Interviewer: The target is an MmcQ/YjbR family DNA-binding protein from Hamadaea: MSDAQTARRLGLELPEAEDHSSAGFVQLRVRGKQFAWTFLDRAEPSGPREPEINVLAIRCTAADKQALLASDAEKFFTTDHYRGFPAILVRLAKVDDDELRELLIEGWRCQVPKKLAKEFDARHGA

The starting minibinder is: SKELEEARKVFKEIFEIAKEIRKILEKAGFKTPLADNALDRFEYAINNADSIAKIEKQFIDVLEVIEDYLKQ

This is the structural model for those sequences.
């Protein structure tokens, strides 16, 4: 079982990660690009969106999004707003910290130059 | 406070303008979930934050997200 504070901590371990989080809303960037952020949803049609603190959007490739959605609908979902957008919605209470770490690494990887990703892999592959 | 309530009124006007910018991005062919999320956080802060500074922070975030689209 994971949560938003764990997601923030794990994401900030990644090279050059920047914390833009506020008031319980997670927002993580690298080189100015978001790779993880808190999902907001509406309680009522047409009403204001409310934060879903335990649902995190994480940047991903389109291929990974399809694989994640097919793998476990209790953990991963999408919405009409996110259809065709390269991010997966993650129910944090349904994933463990190791799964969350891997998801965050892949989101970060989407946003960094290949050189930085290779340097990271070399340091953590040794 | 009176200053906070006056600020909320001004930010509500600004929020309506930001929604029009988002519509322009959609018409230009951009996929806008990041803009939608930023607008939703801004709206939430306008309605719920206990300080002007917290509302301003979310407005600045909207501007940063718009800038990100321009860098694409």
């Amino acid at each position: 079982m994971s949560d938003a504070q764990t997601a923030r901590r794990l994401g900030l371990e990644l090279p050059e990660a920047e914390d833009h989080s506020s008031a319980g809303f997670v927002q993580l960037r690298v080189r100015g690009k978001q790779f993880a952020w808190t999902f907001l949803d509406r309680a009522e049609p047409s009403g204001p969106r409310e934060p879903e603190i335990n649902v995190l959007a994480i940047r991903c490739t389109a291929a990974d999004k399809q694989a994640l959605l097919a793998s476990d609908a209790e953990k991963f979902f999408t919405t009409d707003h996110y259809r065709g957008f390269p991010a997966i919605l993650v129910r944090l209470a349904k994933v463990d910290d190791d799964e969350l770490r891997e998801l965050l690494i892949e989101g970060w990887r989407c946003q960094v130059p290949k050189k930085l990703a290779k340097e990271f892999d070399a340091r953590h592959g040794a | 406070s009176k200053e906070l309530e006056e600020a909320r009124k001004v930010f509500k006007e600004i929020f309506e303008i930001a929604k029009e910018i988002r519509k322009i991005l959609e018409k230009a062919g951009f996929k806008t979930p990041l803009a939608d999320n930023a607008l939703d956080r801004f709206e939430y802060a306008i309605n719920n934050a206990d300080s002007i500074a917290k509302i301003e922070k979310q407005f600045i975030d909207v501007l940063e997200v718009i800038e990100d689209y321009l860098k694409q």

Designer: Every structure and every effect on binding here is a computed judgement of a modelled interface, not a measurement.

Interviewer: Is D61L, in the binder's third helix, bad news for binding?

Designer: Yes, predicted binding suffers. Leucine replaces a carboxylate with a hydrophobic branch. Neither this design nor the start can be placed reliably on the target, so contacts can't explain the drop. The start remains the parent, the design each new mutation builds on.

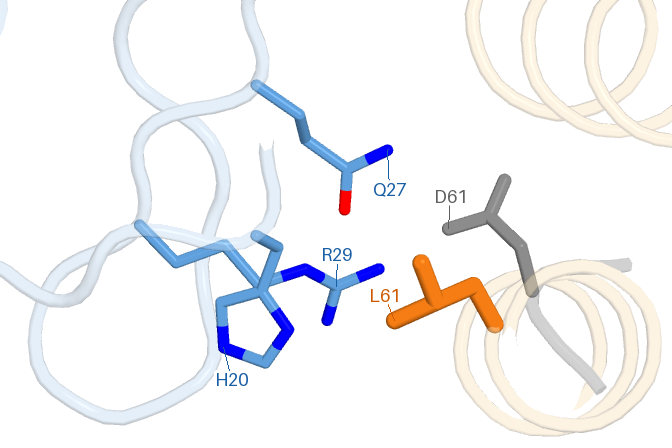
D61L with target H20, Q27 and R29, showing the old side chain in gray, the new one in orange and target residues in blue. Each close-up shows one of several predicted models, with close polar atoms joined by dashes; a bond that most other predictions lack is treated as absent in the text.

Interviewer: Is V65Q, a turn further along, harmful or helpful to the complex?

Designer: Neither; the prediction is roughly neutral. A small hydrophobic side chain becomes a longer, polar amide, and the binder's placement stays uncertain. The parent keeps valine.

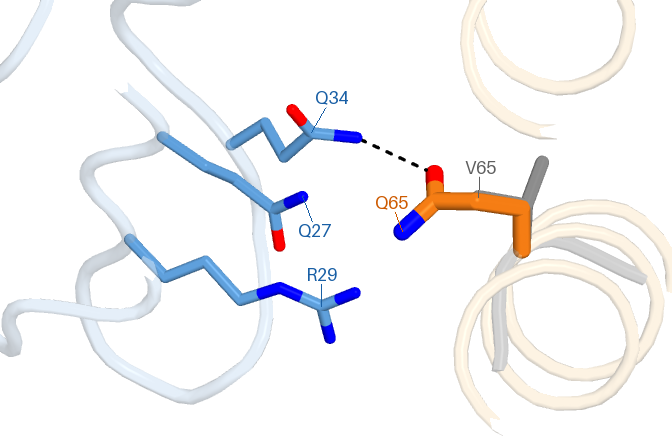
V65Q with target Q27, R29 and Q34.

Interviewer: If D68E goes into that helix, is the complex more or less stable?

Designer: About equally stable, as modelled. Glutamate keeps the negative charge and adds a little reach, but no dependable binding mode emerges. It isn't carried forward.

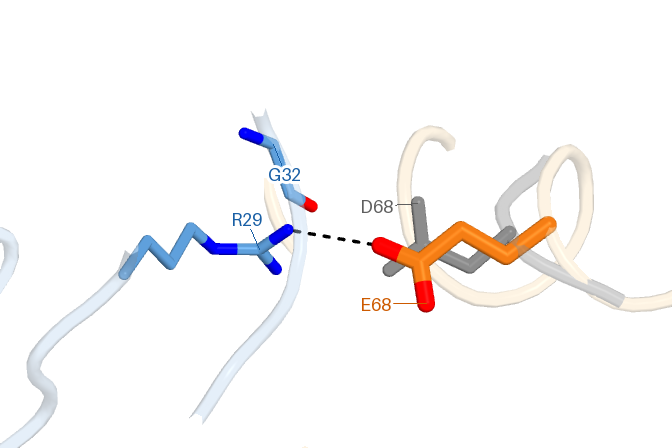
D68E with target R29 and G32.

Interviewer: Does K57R, also in helix 3, spell trouble?

Designer: No, predicted binding is about the same. Arginine preserves the positive charge and offers more hydrogen-bond donors, yet finds no consistent partner on the target. Lysine stays.

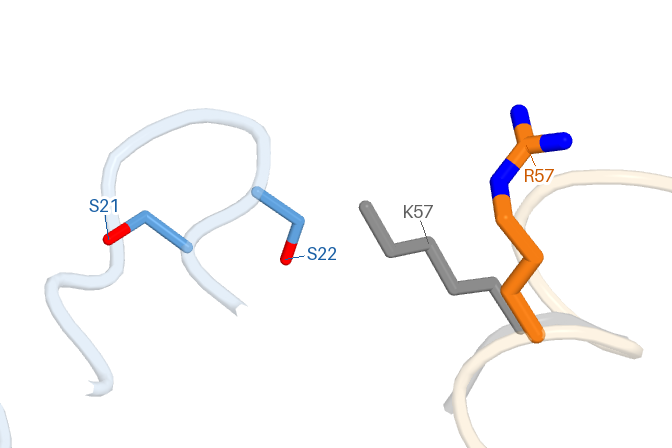
K57R with target S21 and S22.

Interviewer: Does Q58R, next door, help or harm?

Designer: It harms the predicted complex. A neutral amide gives way to a longer, positive side chain, but with neither design docking convincingly, the cause is unclear. The parent stands.

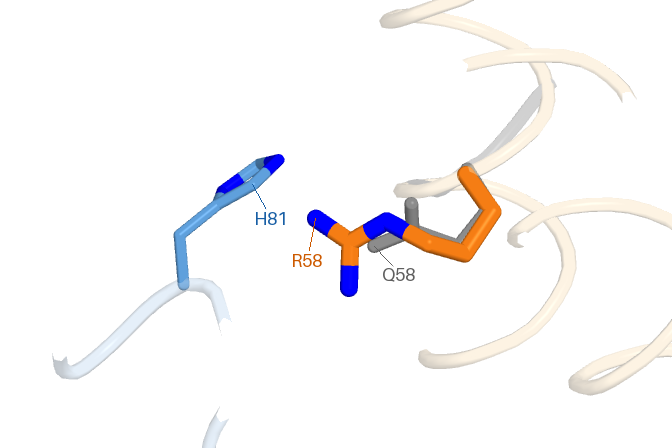
Q58R with target H81, the old binder laid onto the new pose.

Interviewer: Would E43D, in the binder's second helix, make the complex more or less stable?

Designer: Its computed stability hardly moves. The acid gets shorter, and the binder still has no settled position. Glutamate stays.

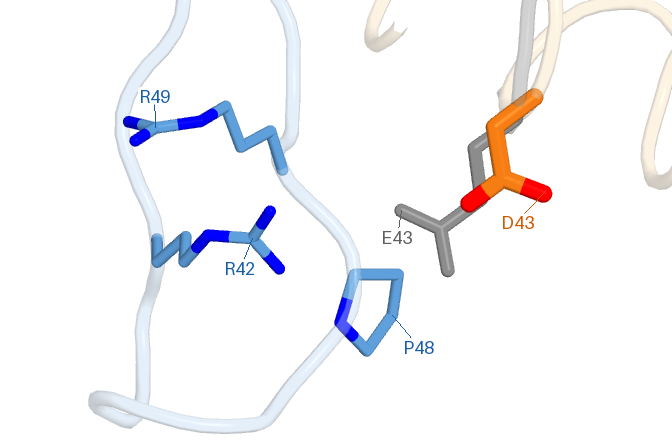
E43D with target R42, P48 and R49.

Interviewer: Back in helix 3, is D61M bad news?

Designer: Yes, binding is expected to weaken, again without a trustworthy pose. Flexible methionine and branched leucine both do worse than aspartate, which suggests this position prefers a polar or charged group. The parent keeps D61.

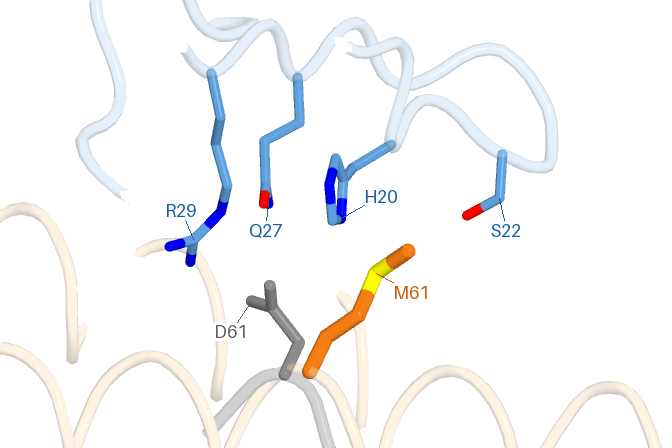
D61M with target H20, S22, Q27 and R29.

Interviewer: Is N47D, in helix 2, helpful or harmful?

Designer: Harmful, by prediction. The side chain keeps nearly the same shape but gains a negative charge. The docking is too uncertain to tie that to any target residue, and the mutation is dropped.

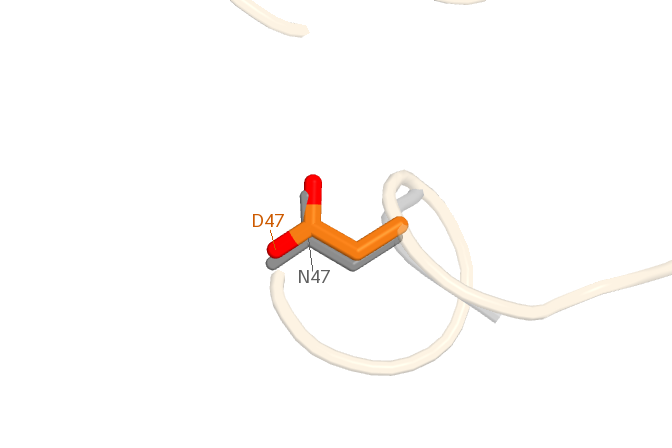
N47D, the old binder laid onto the new pose, with no target residue close enough to draw.

Interviewer: With D36N in the same helix, is the complex more or less stable?

Designer: About equally stable in the model. This swap removes a negative charge and leaves the binder's placement unresolved. The start is still the parent.

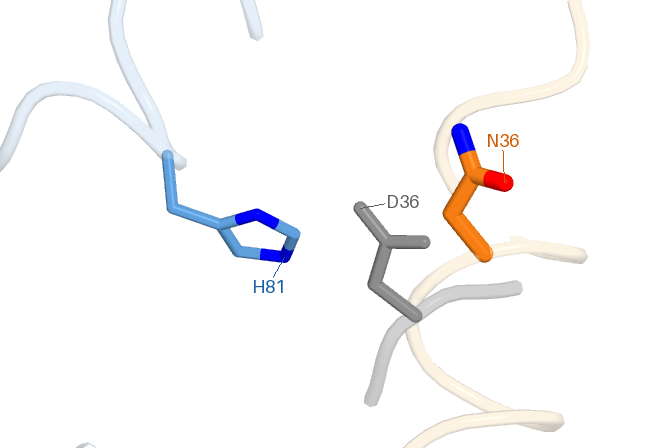
D36N with target H81.

Interviewer: Real talk, is A38N in helix 2 bad for binding?

Designer: No, good news: predicted binding rises. The binder now takes a definite position, with N38 hydrogen-bonding to Q27, R29 and Q34 on the target's strands. Alanine's methyl group can make no such bonds, whereas an amide both donates and accepts them, which plausibly anchors the helix against this polar patch. This design becomes the parent.

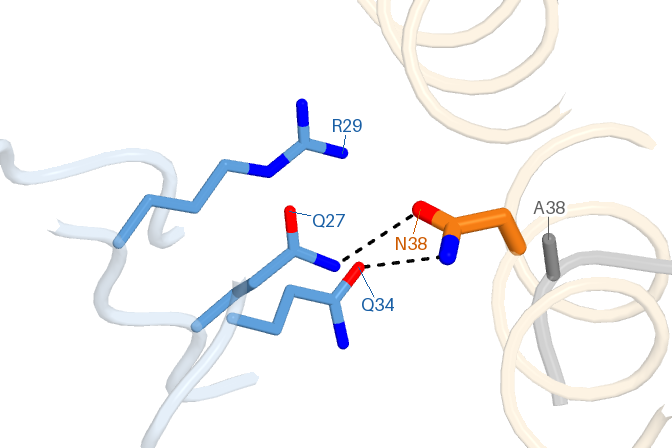
A38N with target Q27, R29 and Q34.

Interviewer: On that parent, is E43S harmful or helpful?

Designer: Very harmful, the prediction says. Binder E43 only grazes target P48, yet with serine the reliable pose disappears. So slight a contact doesn't explain the loss. Aspartate is tolerated here in the starting design, so charge may matter, though that comparison involves a different parent. E43 stays.

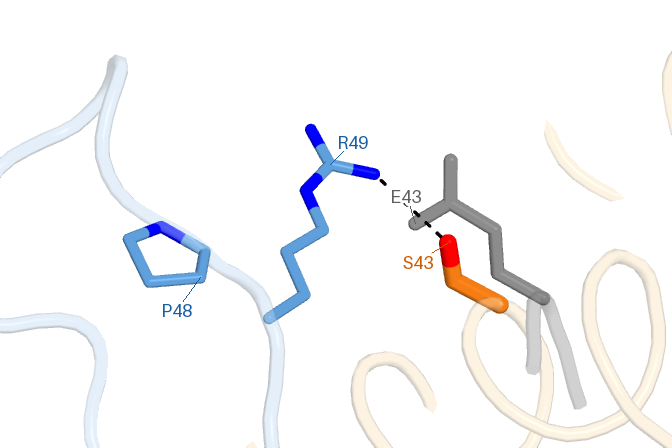
E43S with target P48 and R49.

Interviewer: If K31N goes into the loop before helix 2, is the complex more or less stable?

Designer: More stable, as computed. Lysine brushes target G84 and F85; asparagine brushes those and H81, while binder R41 loses a hydrogen bond to target S22. These contacts don't account for the gain, though asparagine may suit the loop's shape. The parent is now K31N/A38N.

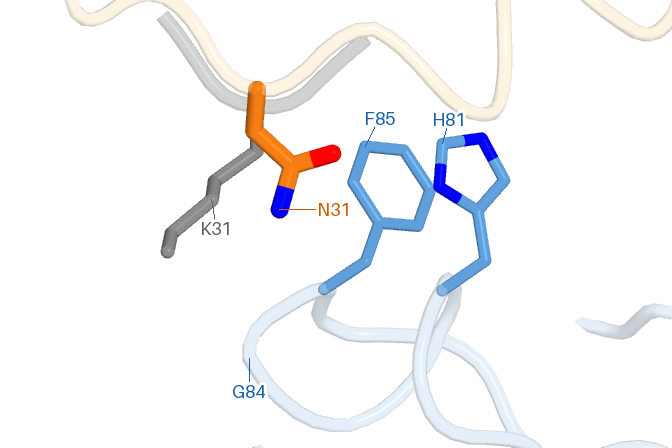
K31N with target H81, G84 and F85.

Interviewer: Is Y44A, in helix 2, bad news?

Designer: Yes, modelled binding suffers. The tyrosine ring rests against target F25, and alanine keeps no steady contact. Elsewhere, binder D36 gains a salt bridge to target R49, and binder N38 and R41 gain hydrogen bonds to target R29 and S22, respectively. Those apparently don't repay the lost aromatic packing, so tyrosine stays.

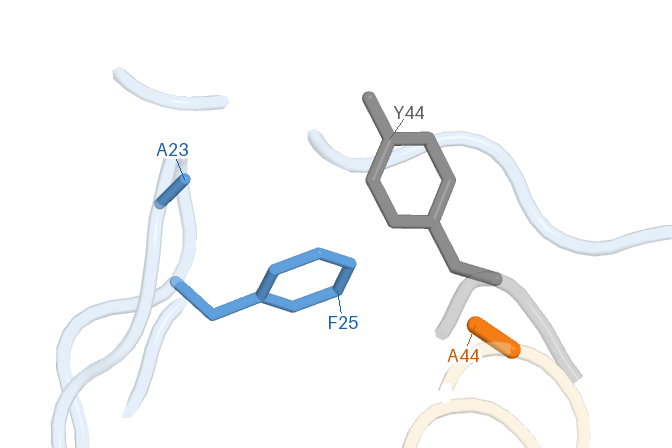
Y44A with target A23 and F25.

Interviewer: Does K57G help or harm the complex?

Designer: It does great harm to predicted binding. Lysine only lightly touches target H20 and S21, but the glycine design has no dependable placement. Since arginine is neutral here in the starting design, one reading is that both long side chains support helix 3, while flexible glycine loosens it. The parent is unchanged.

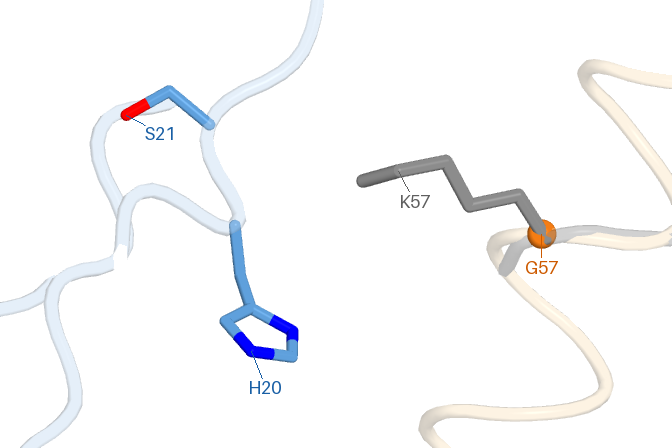
K57G with target H20 and S21, the variant laid onto the parent's pose.

Interviewer: Would N37E, in helix 2, leave the complex more or less stable?

Designer: Far less stable, as modelled. Binder N37 lies against target W37 and hydrogen-bonds to the backbone of target T38. With glutamate, the docking becomes uncertain. A longer, charged side chain that cannot donate a hydrogen bond probably fits this spot poorly. Asparagine stays.

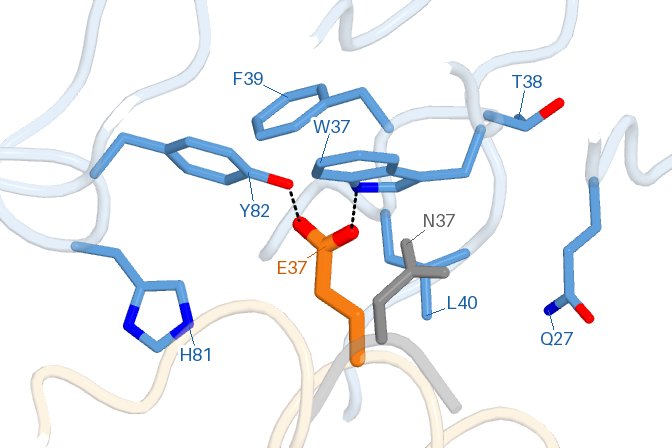
N37E with target Q27, W37, T38, F39, L40, H81 and Y82.

Interviewer: Is D40W, a turn along, bad for binding?

Designer: Yes, predicted binding falls. Aspartate contacts target L40 and forms a salt bridge with target R42. Tryptophan spreads over target F25, L40 and P51 but gives up that bridge. Binder Y44 also loses target F25, and binder N37 and D61 lose their hydrogen bonds to target T38 and H20. Target R49 gains packing and a salt bridge from binder D36, but also a like-charged neighbour in binder R22. The bulky ring seems to displace more than it adds, so D40 stays.

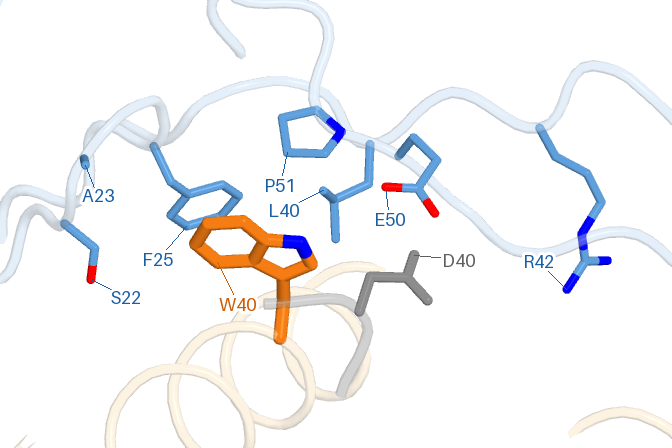
D40W with target residues including F25, L40, R42 and P51.

Interviewer: Is P33F, early in helix 2, harmful or helpful?

Designer: Helpful, with a large predicted gain. Proline already sits against target H81, Y82 and F85, and phenylalanine meets the same residues, probably matching their rings better with its broad aromatic face. Binder N37 and N38 gain hydrogen bonds to target Q34 and R29, respectively, and binder Q58 settles against target F25. In exchange, binder L34 leaves target Q34 and W37, and binder D36 loses its hydrogen bond to target H81. The parent becomes K31N/P33F/A38N.

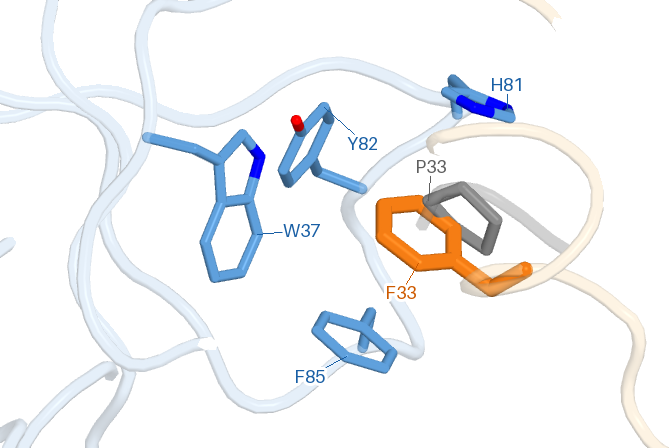
P33F with target W37, H81, Y82 and F85.

Interviewer: If Y44A goes into this parent, is the complex more or less stable?

Designer: Far less stable, by prediction. Here the tyrosine lies against both F25 and P51 of the target, and without it the binder has no reliable position. Alanine loses on two different parents, which suggests the ring is an anchor that binder F33 cannot replace. Y44 stays.

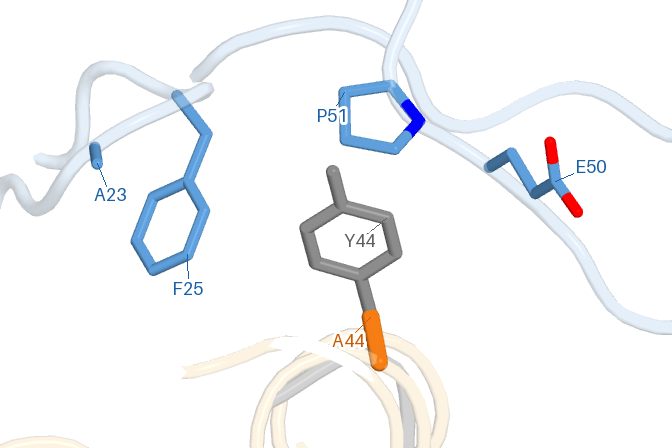
Y44A with target A23, F25, E50 and P51, the variant laid onto the parent's pose.

Interviewer: Is L34M, in helix 2, bad news?

Designer: Yes, computed binding drops sharply. Leucine contacts target F85; methionine keeps that and also reaches target Q34 and W37. Binder Y44 picks up target E50, and binder K57 shifts its hydrogen bond from the backbone of target S21 to that of H20. But binder N37 and N38 lose their bonds to target Q34 and R29, so the longer side chain may disturb that polar network. Leucine stays.

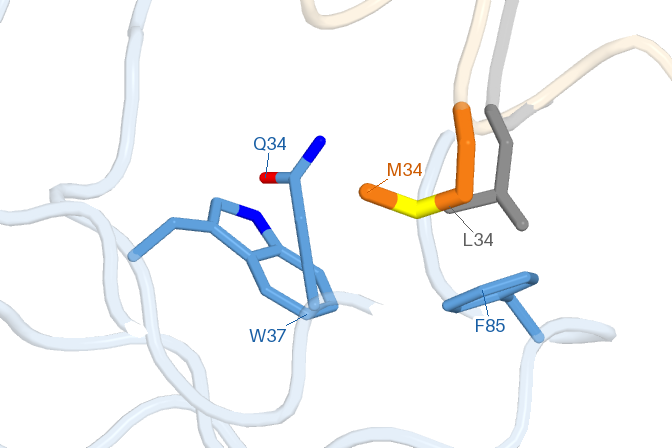
L34M with target Q34, W37 and F85.

Interviewer: Which design is best overall?

Designer: K31N/P33F/A38N, which has a confidently modelled interface and is predicted to bind far better than the start: SKELEEARKVFKEIFEIAKEIRKILEKAGFNTFLADNNLDRFEYAINNADSIAKIEKQFIDVLEVIEDYLKQ

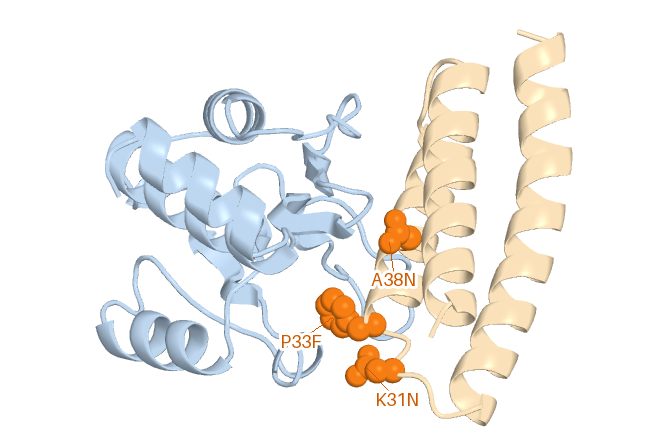
The whole final complex, with the target in pale blue, the binder in pale orange and side chains that differ from the start as orange spheres.

Interviewer: What does this target want from a binder?

Designer: The predictions favor a second helix with aromatic anchors on either side of a polar centre. On one side, binder F33 meets target H81, Y82 and F85, with binder L34 also against F85. On the other, binder Y44 covers target F25 and P51.

Between them, they favor short amides: binder N37 bonds to target Q34, and binder N38 to target R29 and Q34. Binder R41 lies along target F25 and Q27 and also bonds to Q34, while the binder's acidic D40 pairs with target R49.

Helix 3 adds support through polar side chains. Binder D61 hydrogen-bonds to target H20 and Q27, binder E64 forms a salt bridge with target R29, binder K57 reaches the backbone of target S21, and binder Q58 rests on target F25. The binder's N31 and E43 are favored too, for reasons the contacts leave open.

In the binder, the predictions argue against removing the ring at 44, putting glycine at 57 or serine at 43, or using glutamate at 37. They also disfavor hydrophobic residues at 61, arginine at 58 and aspartate at 47, though only in designs of uncertain placement. Tryptophan at 40 and methionine at 34 both touch more of the target yet lower predicted binding, so extra contact looks like a poor trade when it costs the neighbouring hydrogen bonds.